A nanobody against a CopG-family protein from Brevundimonas

The target is a ribbon-helix-helix protein of the CopG family from Brevundimonas sp. SPF441, and the chain shown may be a single domain of it. The site is formed by helices and neighbouring loop residues, and mixes nonpolar side chains with polar and acidic ones.

Target sequence: MSDKTHANVAARLPQSVIAGLKAEREALGLRSVSAVVERRLQRCVANGFAAGISRQPLSGSRVDLAFKRHFVDALKEIAKDQQADLGSLIYSATADLRAPSRLEGVSTRSHLSADLSGARAA

Starting nanobody sequence: QVQLVESGGGLVQAGGSLRLSCAASRRGLTIIELAWFRQAPGKEREFVAKIDLLTGSTTYGDSVKGRFTISRDNAEYLVYLQMDSLKPEDTAVYYCAAKVFRPGRPPSGEYDYWGQGTQVTVSS

Co-folded model of the target and the binder:
Amino acid sequence: MSDKTHANVAARLPQSVIAGLKAEREALGLRSVSAVVERRLQRCVANGFAAGISRQPLSGSRVDLAFKRHFVDALKEIAKDQQADLGSLIYSATADLRAPSRLEGVSTRSHLSADLSGARAA
Amino acid sequence: QVQLVESGGGLVQAGGSLRLSCAASRRGLTIIELAWFRQAPGKEREFVAKIDLLTGSTTYGDSVKGRFTISRDNAEYLVYLQMDSLKPEDTAVYYCAAKVFRPGRPPSGEYDYWGQGTQVTVSS
Repeated sequence: MSDKTHANVAARLPQSVIAGLKAEREALGLRSVSAVVERRLQRCVANGFAAGISRQPLSGSRVDLAFKRHFVDALKEIAKDQQADLGSLIYSATADLRAPSRLEGVSTRSHLSADLSGARAA
Repeated sequence: QVQLVESGGGLVQAGGSLRLSCAASRRGLTIIELAWFRQAPGKEREFVAKIDLLTGSTTYGDSVKGRFTISRDNAEYLVYLQMDSLKPEDTAVYYCAAKVFRPGRPPSGEYDYWGQGTQVTVSS
């Protein structure tokens, strides 16, 4: 817990998002859901949040994550700059997993390929 | 607002070393990347090195790879460029540049803020 190289953070995420993150972890062969989220956040910070920054849902389940401490420090600066909380940045990095409209749906591949991903529900 | 101030430029003999500093100050904006560029008289501005302030990842231009090292001090918002094995071709005005976080930033590669530059002259 008190690892000086990492810091704990939390977000409230819908269960469908949590399930998607677990599937993404498995598909990418990453060690943890934290690694999936950290990777998504790195891309969002570098390129912007495609759907903007949304407030994390009150009805979401609390998820505890651990990121590199320097990364958490940078995220805190961004959150302060954007008048948002850290959980909302985390939630916003899951944009592709939040919309039930046409997503996901798919089990075999990352979100880059849509062919096998069809319109299968969560 | 972001202000960038370069320092550490000067005259140095070929084969020598020099360390440049970029001090960043900001109000209400988060700097996510700092980079060094240089421009010699009559030439286009050239990318030298950059550091991602979130991950610490560094990237170098081909002409300086292996000779220059970019680094940072997270506690002081300082970025350094250590220049070793200097050549007369390294003579230029060196600029620090910053990208700030924007929620809807399009992928452009442009830097939002620039310093005024510091002269480096390498004598042969």

All structures and outcomes here are computed, and none has been measured. Residues are numbered sequentially along each chain, not by an antibody scheme.

In the starting nanobody, R26 of CDR1 forms a salt bridge with target E77, while T30 and I32 rest on target I78 and V45. From CDR2, L54 and T55 reach the target's helices, and CDR3 contributes F101 and P103. Each round applies its swaps to the current lead, the best design so far, which at first is this nanobody.

Round 1 combines F101->L and R105->Y in CDR3. The phenylalanine lies against target V45, F49, I78 and Q82, while the arginine only grazes target N47 and G48. The modelled interaction gets weaker, and the variant has no reliable placement on the target. Leucine may fill the nonpolar patch less well than a flat aromatic ring, though this pair cannot assign the loss to either swap.

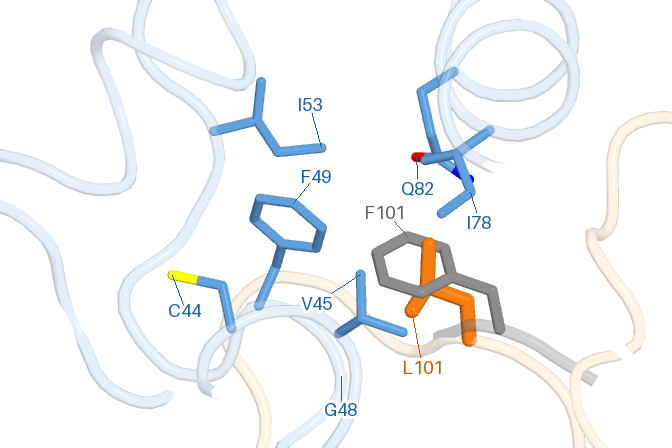
F101->L beside target V45, F49, I78 and Q82, with the old side chain in gray, the new one in orange and target residues in blue. Here and below, any dashes link polar atoms that lie close in one sampled model; the text goes by what most predictions agree on, which may be fewer bonds.

Round 2 pairs R105->Y, at the same light contact, with I32->Y, where the CDR1 isoleucine sits against target V45. Predicted affinity falls. The binding geometry becomes uncertain, perhaps because tyrosine is too large for the space beside V45, although either swap could be responsible.

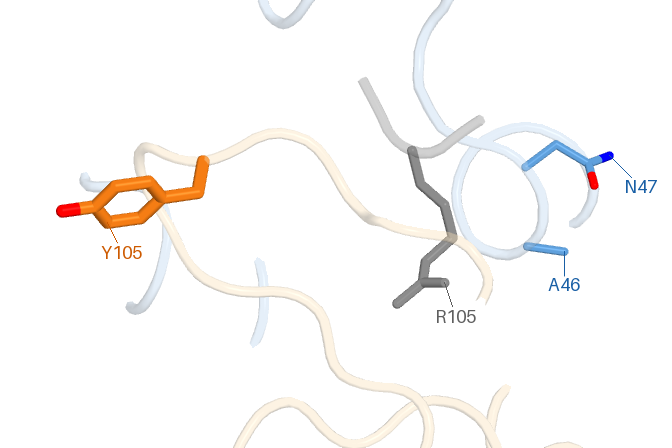
R105->Y near target A46 and N47, overlaid on the lead's pose.

Round 3 tries L29->S and P103->A. The CDR1 leucine just brushes target D81, and the proline touches target Q82 while its backbone hydrogen-bonds to that of target F49. The prediction is essentially unchanged, so neither swap is kept. Alanine preserves the backbone bond but loses Q82, serine still brushes D81, and the binder's R26 gains a salt bridge to D81. These small gains and losses may cancel.

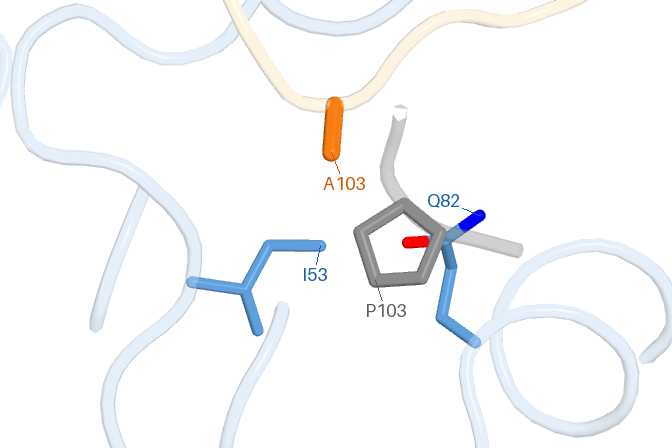
P103->A with target I53 and Q82.

Round 4 makes G28->H and T30->Q in CDR1, where the glycine skims target D81 and the threonine leans on target I78. The variant comes out behind in the prediction, with no dependable pose. Both swaps add bulk close to a target helix, and losing glycine also restricts the backbone, so either could disturb the loop's fit.

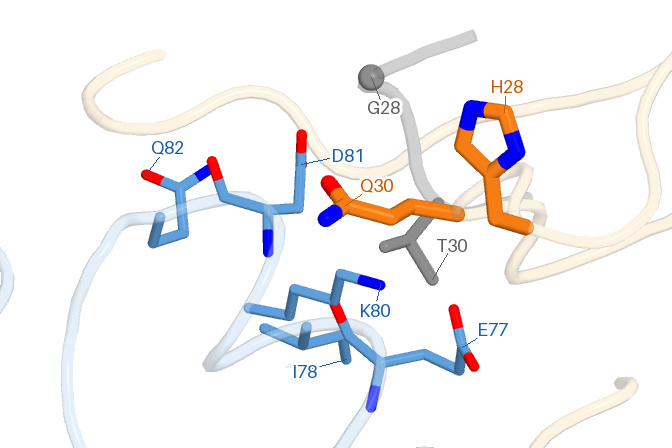
T30->Q and G28->H near target E77, I78 and D81, overlaid on the lead's pose.

Round 5 tests L29->A alone, shortening the side chain that brushes target D81. Predicted affinity holds level, and the starting design remains the current lead. Alanine keeps the faint contact, and the binder's framework residue Y77 picks up a hydrogen bond to target E77. The leucine side chain seems to contribute little.

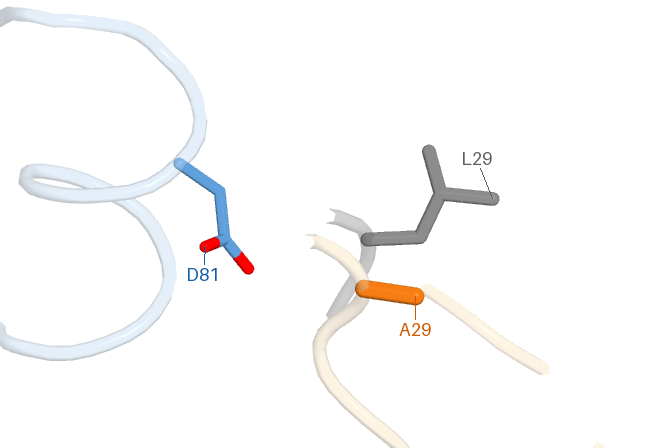
L29->A beside target D81.

Round 6 joins R26->L to T30->Q, replacing the arginine paired with target E77 and the threonine against target I78. The pair is predicted to impair binding, and no trustworthy pose emerges. Leucine cannot form a salt bridge, which is a plausible cost. However, T30->Q also appears in round 4 and could account for both losses.

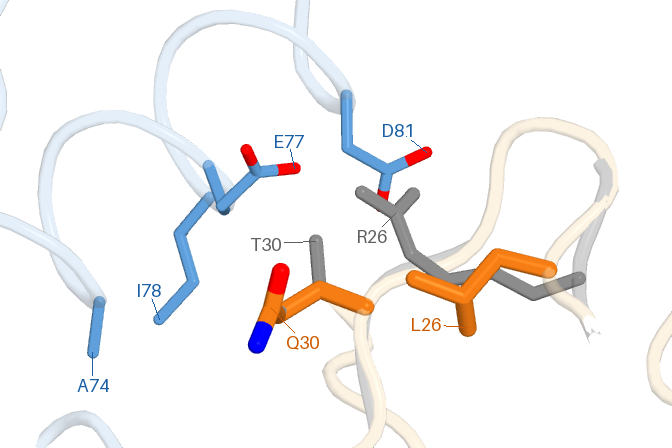
T30->Q and R26->L near target E77, I78 and D81, overlaid on the lead's pose.

Round 7 brings together L29->V, at the slight contact with target D81, and P103->L, at the proline that meets target F49 and Q82. Predicted affinity rises sharply, and the variant becomes the current lead with both swaps. Valine still only brushes D81. Leucine gives up the backbone bond to F49, but keeps Q82 and reaches target I53. Since alanine at 103 makes no such contact, a longer nonpolar side chain there is the likelier source of the gain, though neither swap is tested alone.

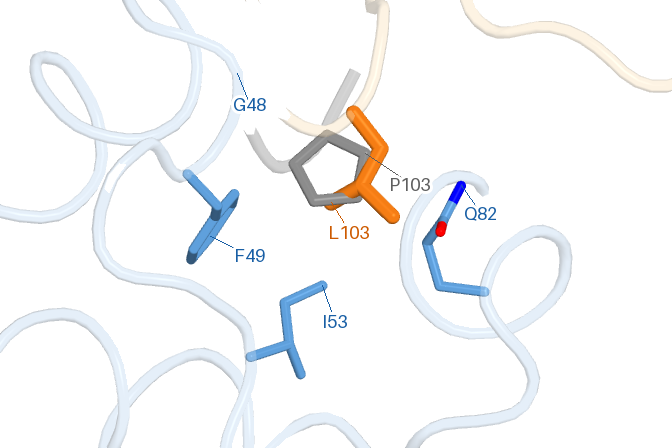
P103->L among target G48, F49, I53 and Q82.

Round 8 introduces L54->E. In the current lead, this CDR2 leucine nestles against target V45, F71 and A74, and its backbone hydrogen-bonds to target H70. The modelled interaction gets much weaker, and the nanobody loses its well-defined position. The likely reason is that a carboxylate must shed water to enter this nonpolar patch and finds little there to compensate.

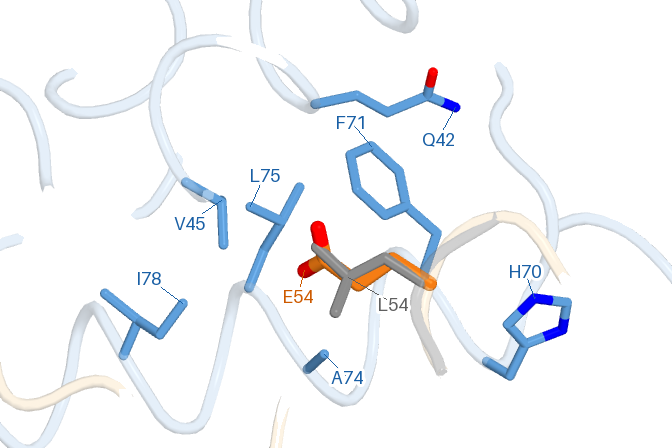
L54->E near target V45, H70, F71 and A74, overlaid on the lead's pose.

Round 9 changes the same leucine by L54->P and adds F101->M, at the ring that now contacts target V45, G48, F49, I78 and Q82. This design comes out far behind in the prediction and cannot be placed with confidence. Both replacements are nonpolar, so shape probably matters as well: proline is short and constrains the backbone, and methionine lacks a rigid, flat face. Their shares of the loss are unknown.

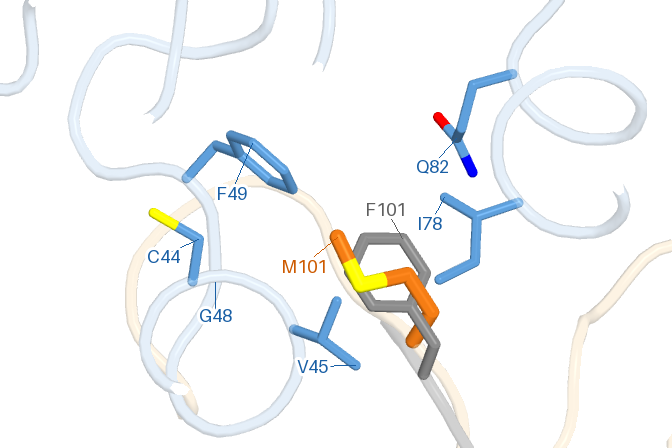
F101->M with target V45, G48, F49, I78 and Q82.

Round 10 makes G56->L, at a CDR2 glycine with no lasting target contact. The modelled interaction gets stronger, and the swap joins the current lead. The new leucine lies against target H70. It probably helps by covering part of the histidine ring, extending the interface next to the binder's L54.

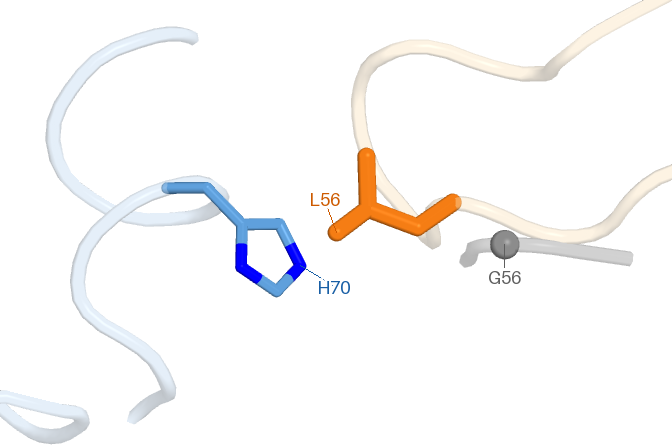
G56->L beside target H70.

Round 11 applies F101->W and R102->S to CDR3. The phenylalanine occupies the patch around target V45, F49 and I78, and the arginine only skims target G48. Predicted affinity falls steeply, leaving no settled pose. Tryptophan is aromatic but may be too large for the patch, and an effect of serine on the loop cannot be excluded.

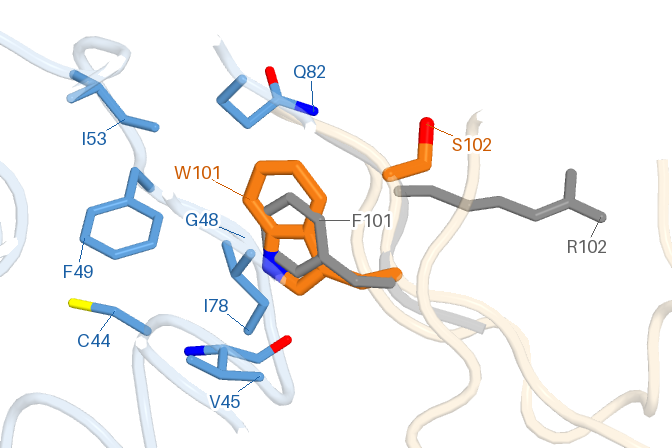
F101->W and R102->S near target V45, G48, F49 and I78.

Round 12 takes R105->Y by itself, at the arginine that grazes target N47 and G48. The design comes out level in the prediction and is not adopted. Tyrosine grazes the same residues, while the binder's P107 loses its contact with target A46. This tolerance suggests that F101->L and I32->Y drive the losses in rounds 1 and 2, although those rounds use an earlier lead.

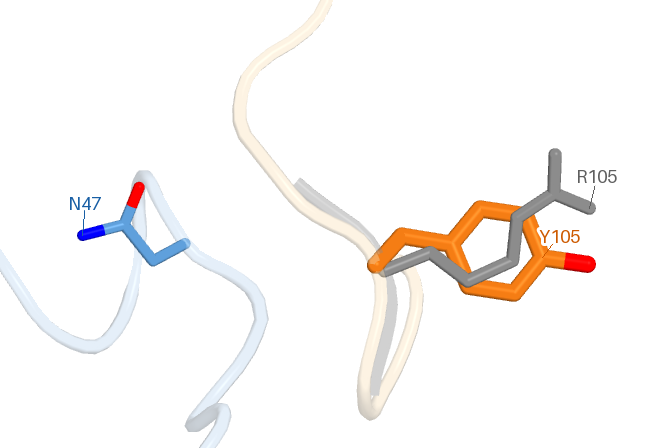
R105->Y beside target N47.

Round 13 combines F101->W, in the patch around target V45, F49 and I78, with L103->P, which removes the leucine touching target I53 and Q82. Together they are predicted to impair binding severely, and the pose is unresolved. Restoring proline probably forfeits the reach to I53, and tryptophan may again crowd its surroundings. Every variant lacking F101 fares worse in the prediction, but each also carries another swap.

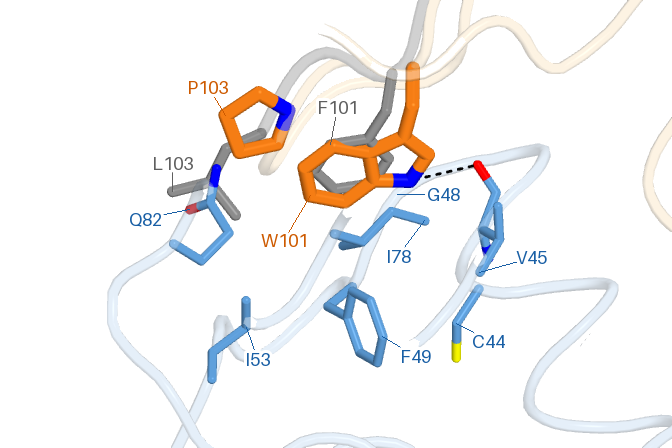
F101->W and L103->P near target V45, F49, I53, I78 and Q82.

Round 14 tries T55->Y and R102->N. The CDR2 threonine rests on target Q42, and the arginine lightly touches target G48. The modelled interaction weakens greatly, with no convincing arrangement of the complex. A tyrosine ring may not fit where the small threonine sits, but the asparagine could also contribute.

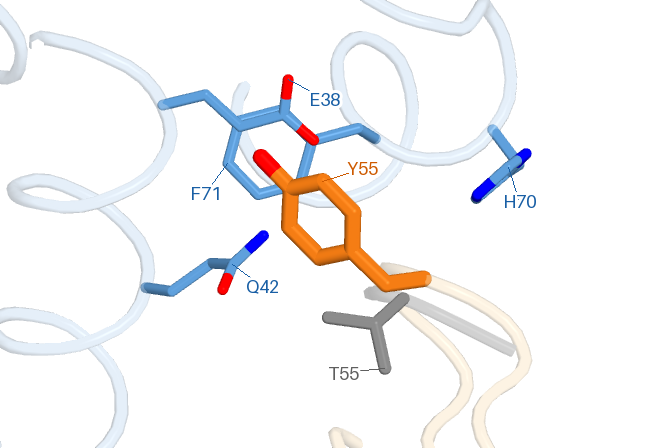
T55->Y near target E38, Q42, H70 and F71, overlaid on the lead's pose.

Round 15 places a charge in CDR3 with G109->D, where the glycine has no steady contact with the target. Predicted affinity scarcely moves, and the current lead stands. The aspartate finds no partner on the target either, consistent with a position outside the interface.

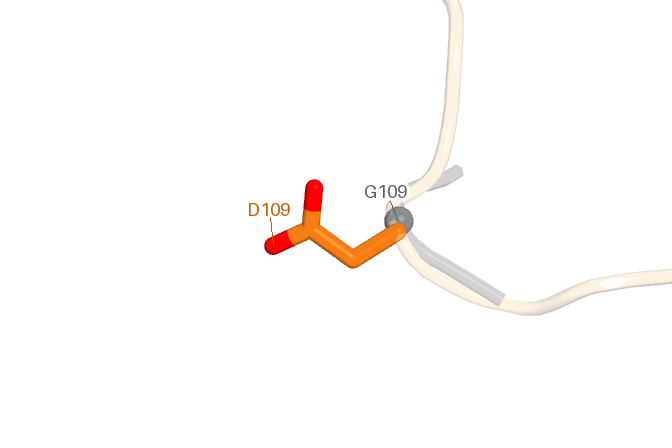
G109->D, with no target residue close enough to be drawn.

Round 16 makes R102->I and P107->A in CDR3. The arginine skims target G48, and the proline lies against target A46 and N47. The variant comes out ahead in the prediction, and both swaps pass into the current lead. Isoleucine still only skims G48, while alanine trades the proline's packing for a hydrogen bond between its backbone and that of A46. Unlike proline, alanine has a backbone NH to donate, which may explain the gain, though isoleucine could also help by shaping the loop.

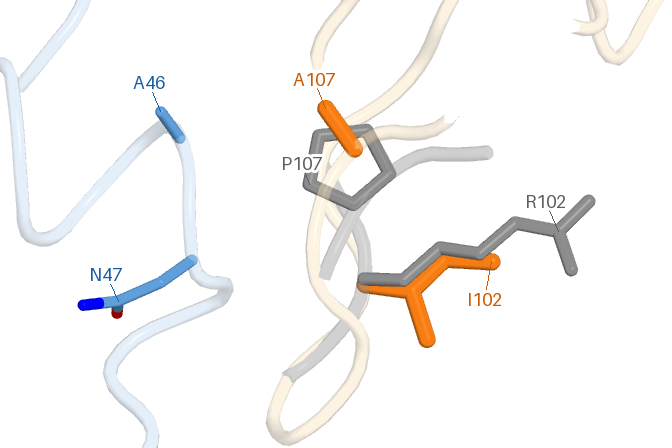
P107->A and R102->I, with target A46 and N47.

Round 17 tests S57->D, at a CDR2 serine that makes no regular contact with the target. No appreciable change in binding is predicted, and the serine stays. The aspartate also remains clear of the target, so its charge probably has little to act on.

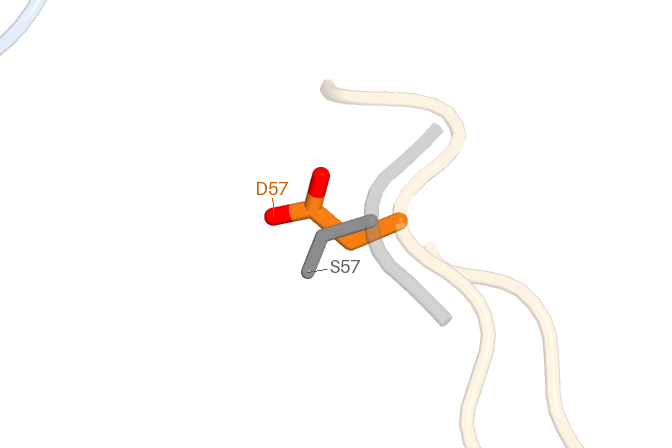
S57->D, with no target residue near enough to show.

Round 18 repeats S57->D and adds S108->T in CDR3, replacing serines that both lack steady target contacts. The modelled interaction is about as strong as before, and neither swap is retained. The new side chains also stay off the target, which likely explains the indifference.

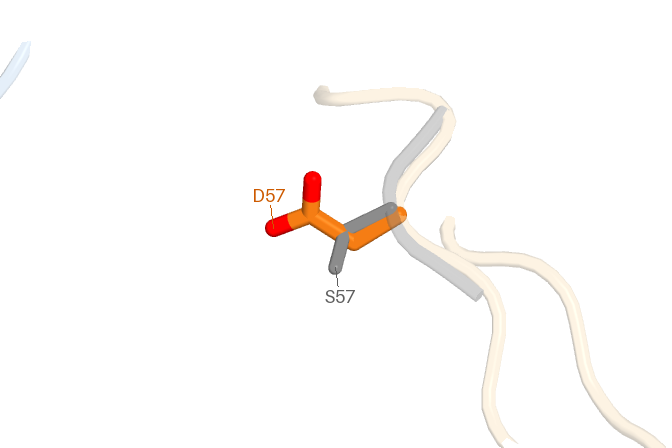
S57->D, with no target residue within drawing range.

The best design overall is the lead from round 16, carrying L29->V, G56->L, R102->I, P103->L and P107->A. It comes out far ahead of the start in the prediction, and its interface is modelled with confidence.

Final nanobody sequence: QVQLVESGGGLVQAGGSLRLSCAASRRGVTIIELAWFRQAPGKEREFVAKIDLLTLSTTYGDSVKGRFTISRDNAEYLVYLQMDSLKPEDTAVYYCAAKVFILGRPASGEYDYWGQGTQVTVSS

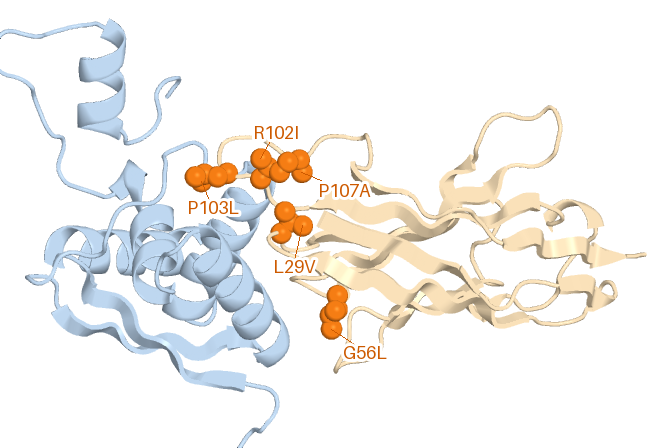
The whole final complex, with the target in pale blue, the binder in pale orange and the side chains that differ from the start as orange spheres.

For this target, the predictions favor a nonpolar centre built on the binder's L54 and F101. Leucine at 54 suits target V45, F71 and A74, phenylalanine at 101 covers target V45, G48, F49 and I78, and the binder's I32 adds packing on V45. They also favor leucines that extend this centre, at 56 against target H70 and at 103 against target I53.

Around it, the favored design keeps polar partners for the target's acidic helix. The binder's R26 forms salt bridges with E77 and D81, its Y77 hydrogen-bonds to E77, and its compact T30 hydrogen-bonds to D81 and the backbone of I78. A small threonine at 55 meets target Q42. In CDR3, the backbones of G104 and A107 pair with those of target G48 and A46, so a residue other than proline appears preferable at 107.

The clearest thing to avoid is a negative charge at binder position 54. On the less direct evidence of paired swaps, the predictions also disfavor proline at 54, replacing F101 or R26, and bulkier side chains at 28, 30, 32 and 55. The swaps tried at 57, 108 and 109, which lie off the target, and tyrosine at 105 make little difference to predicted binding.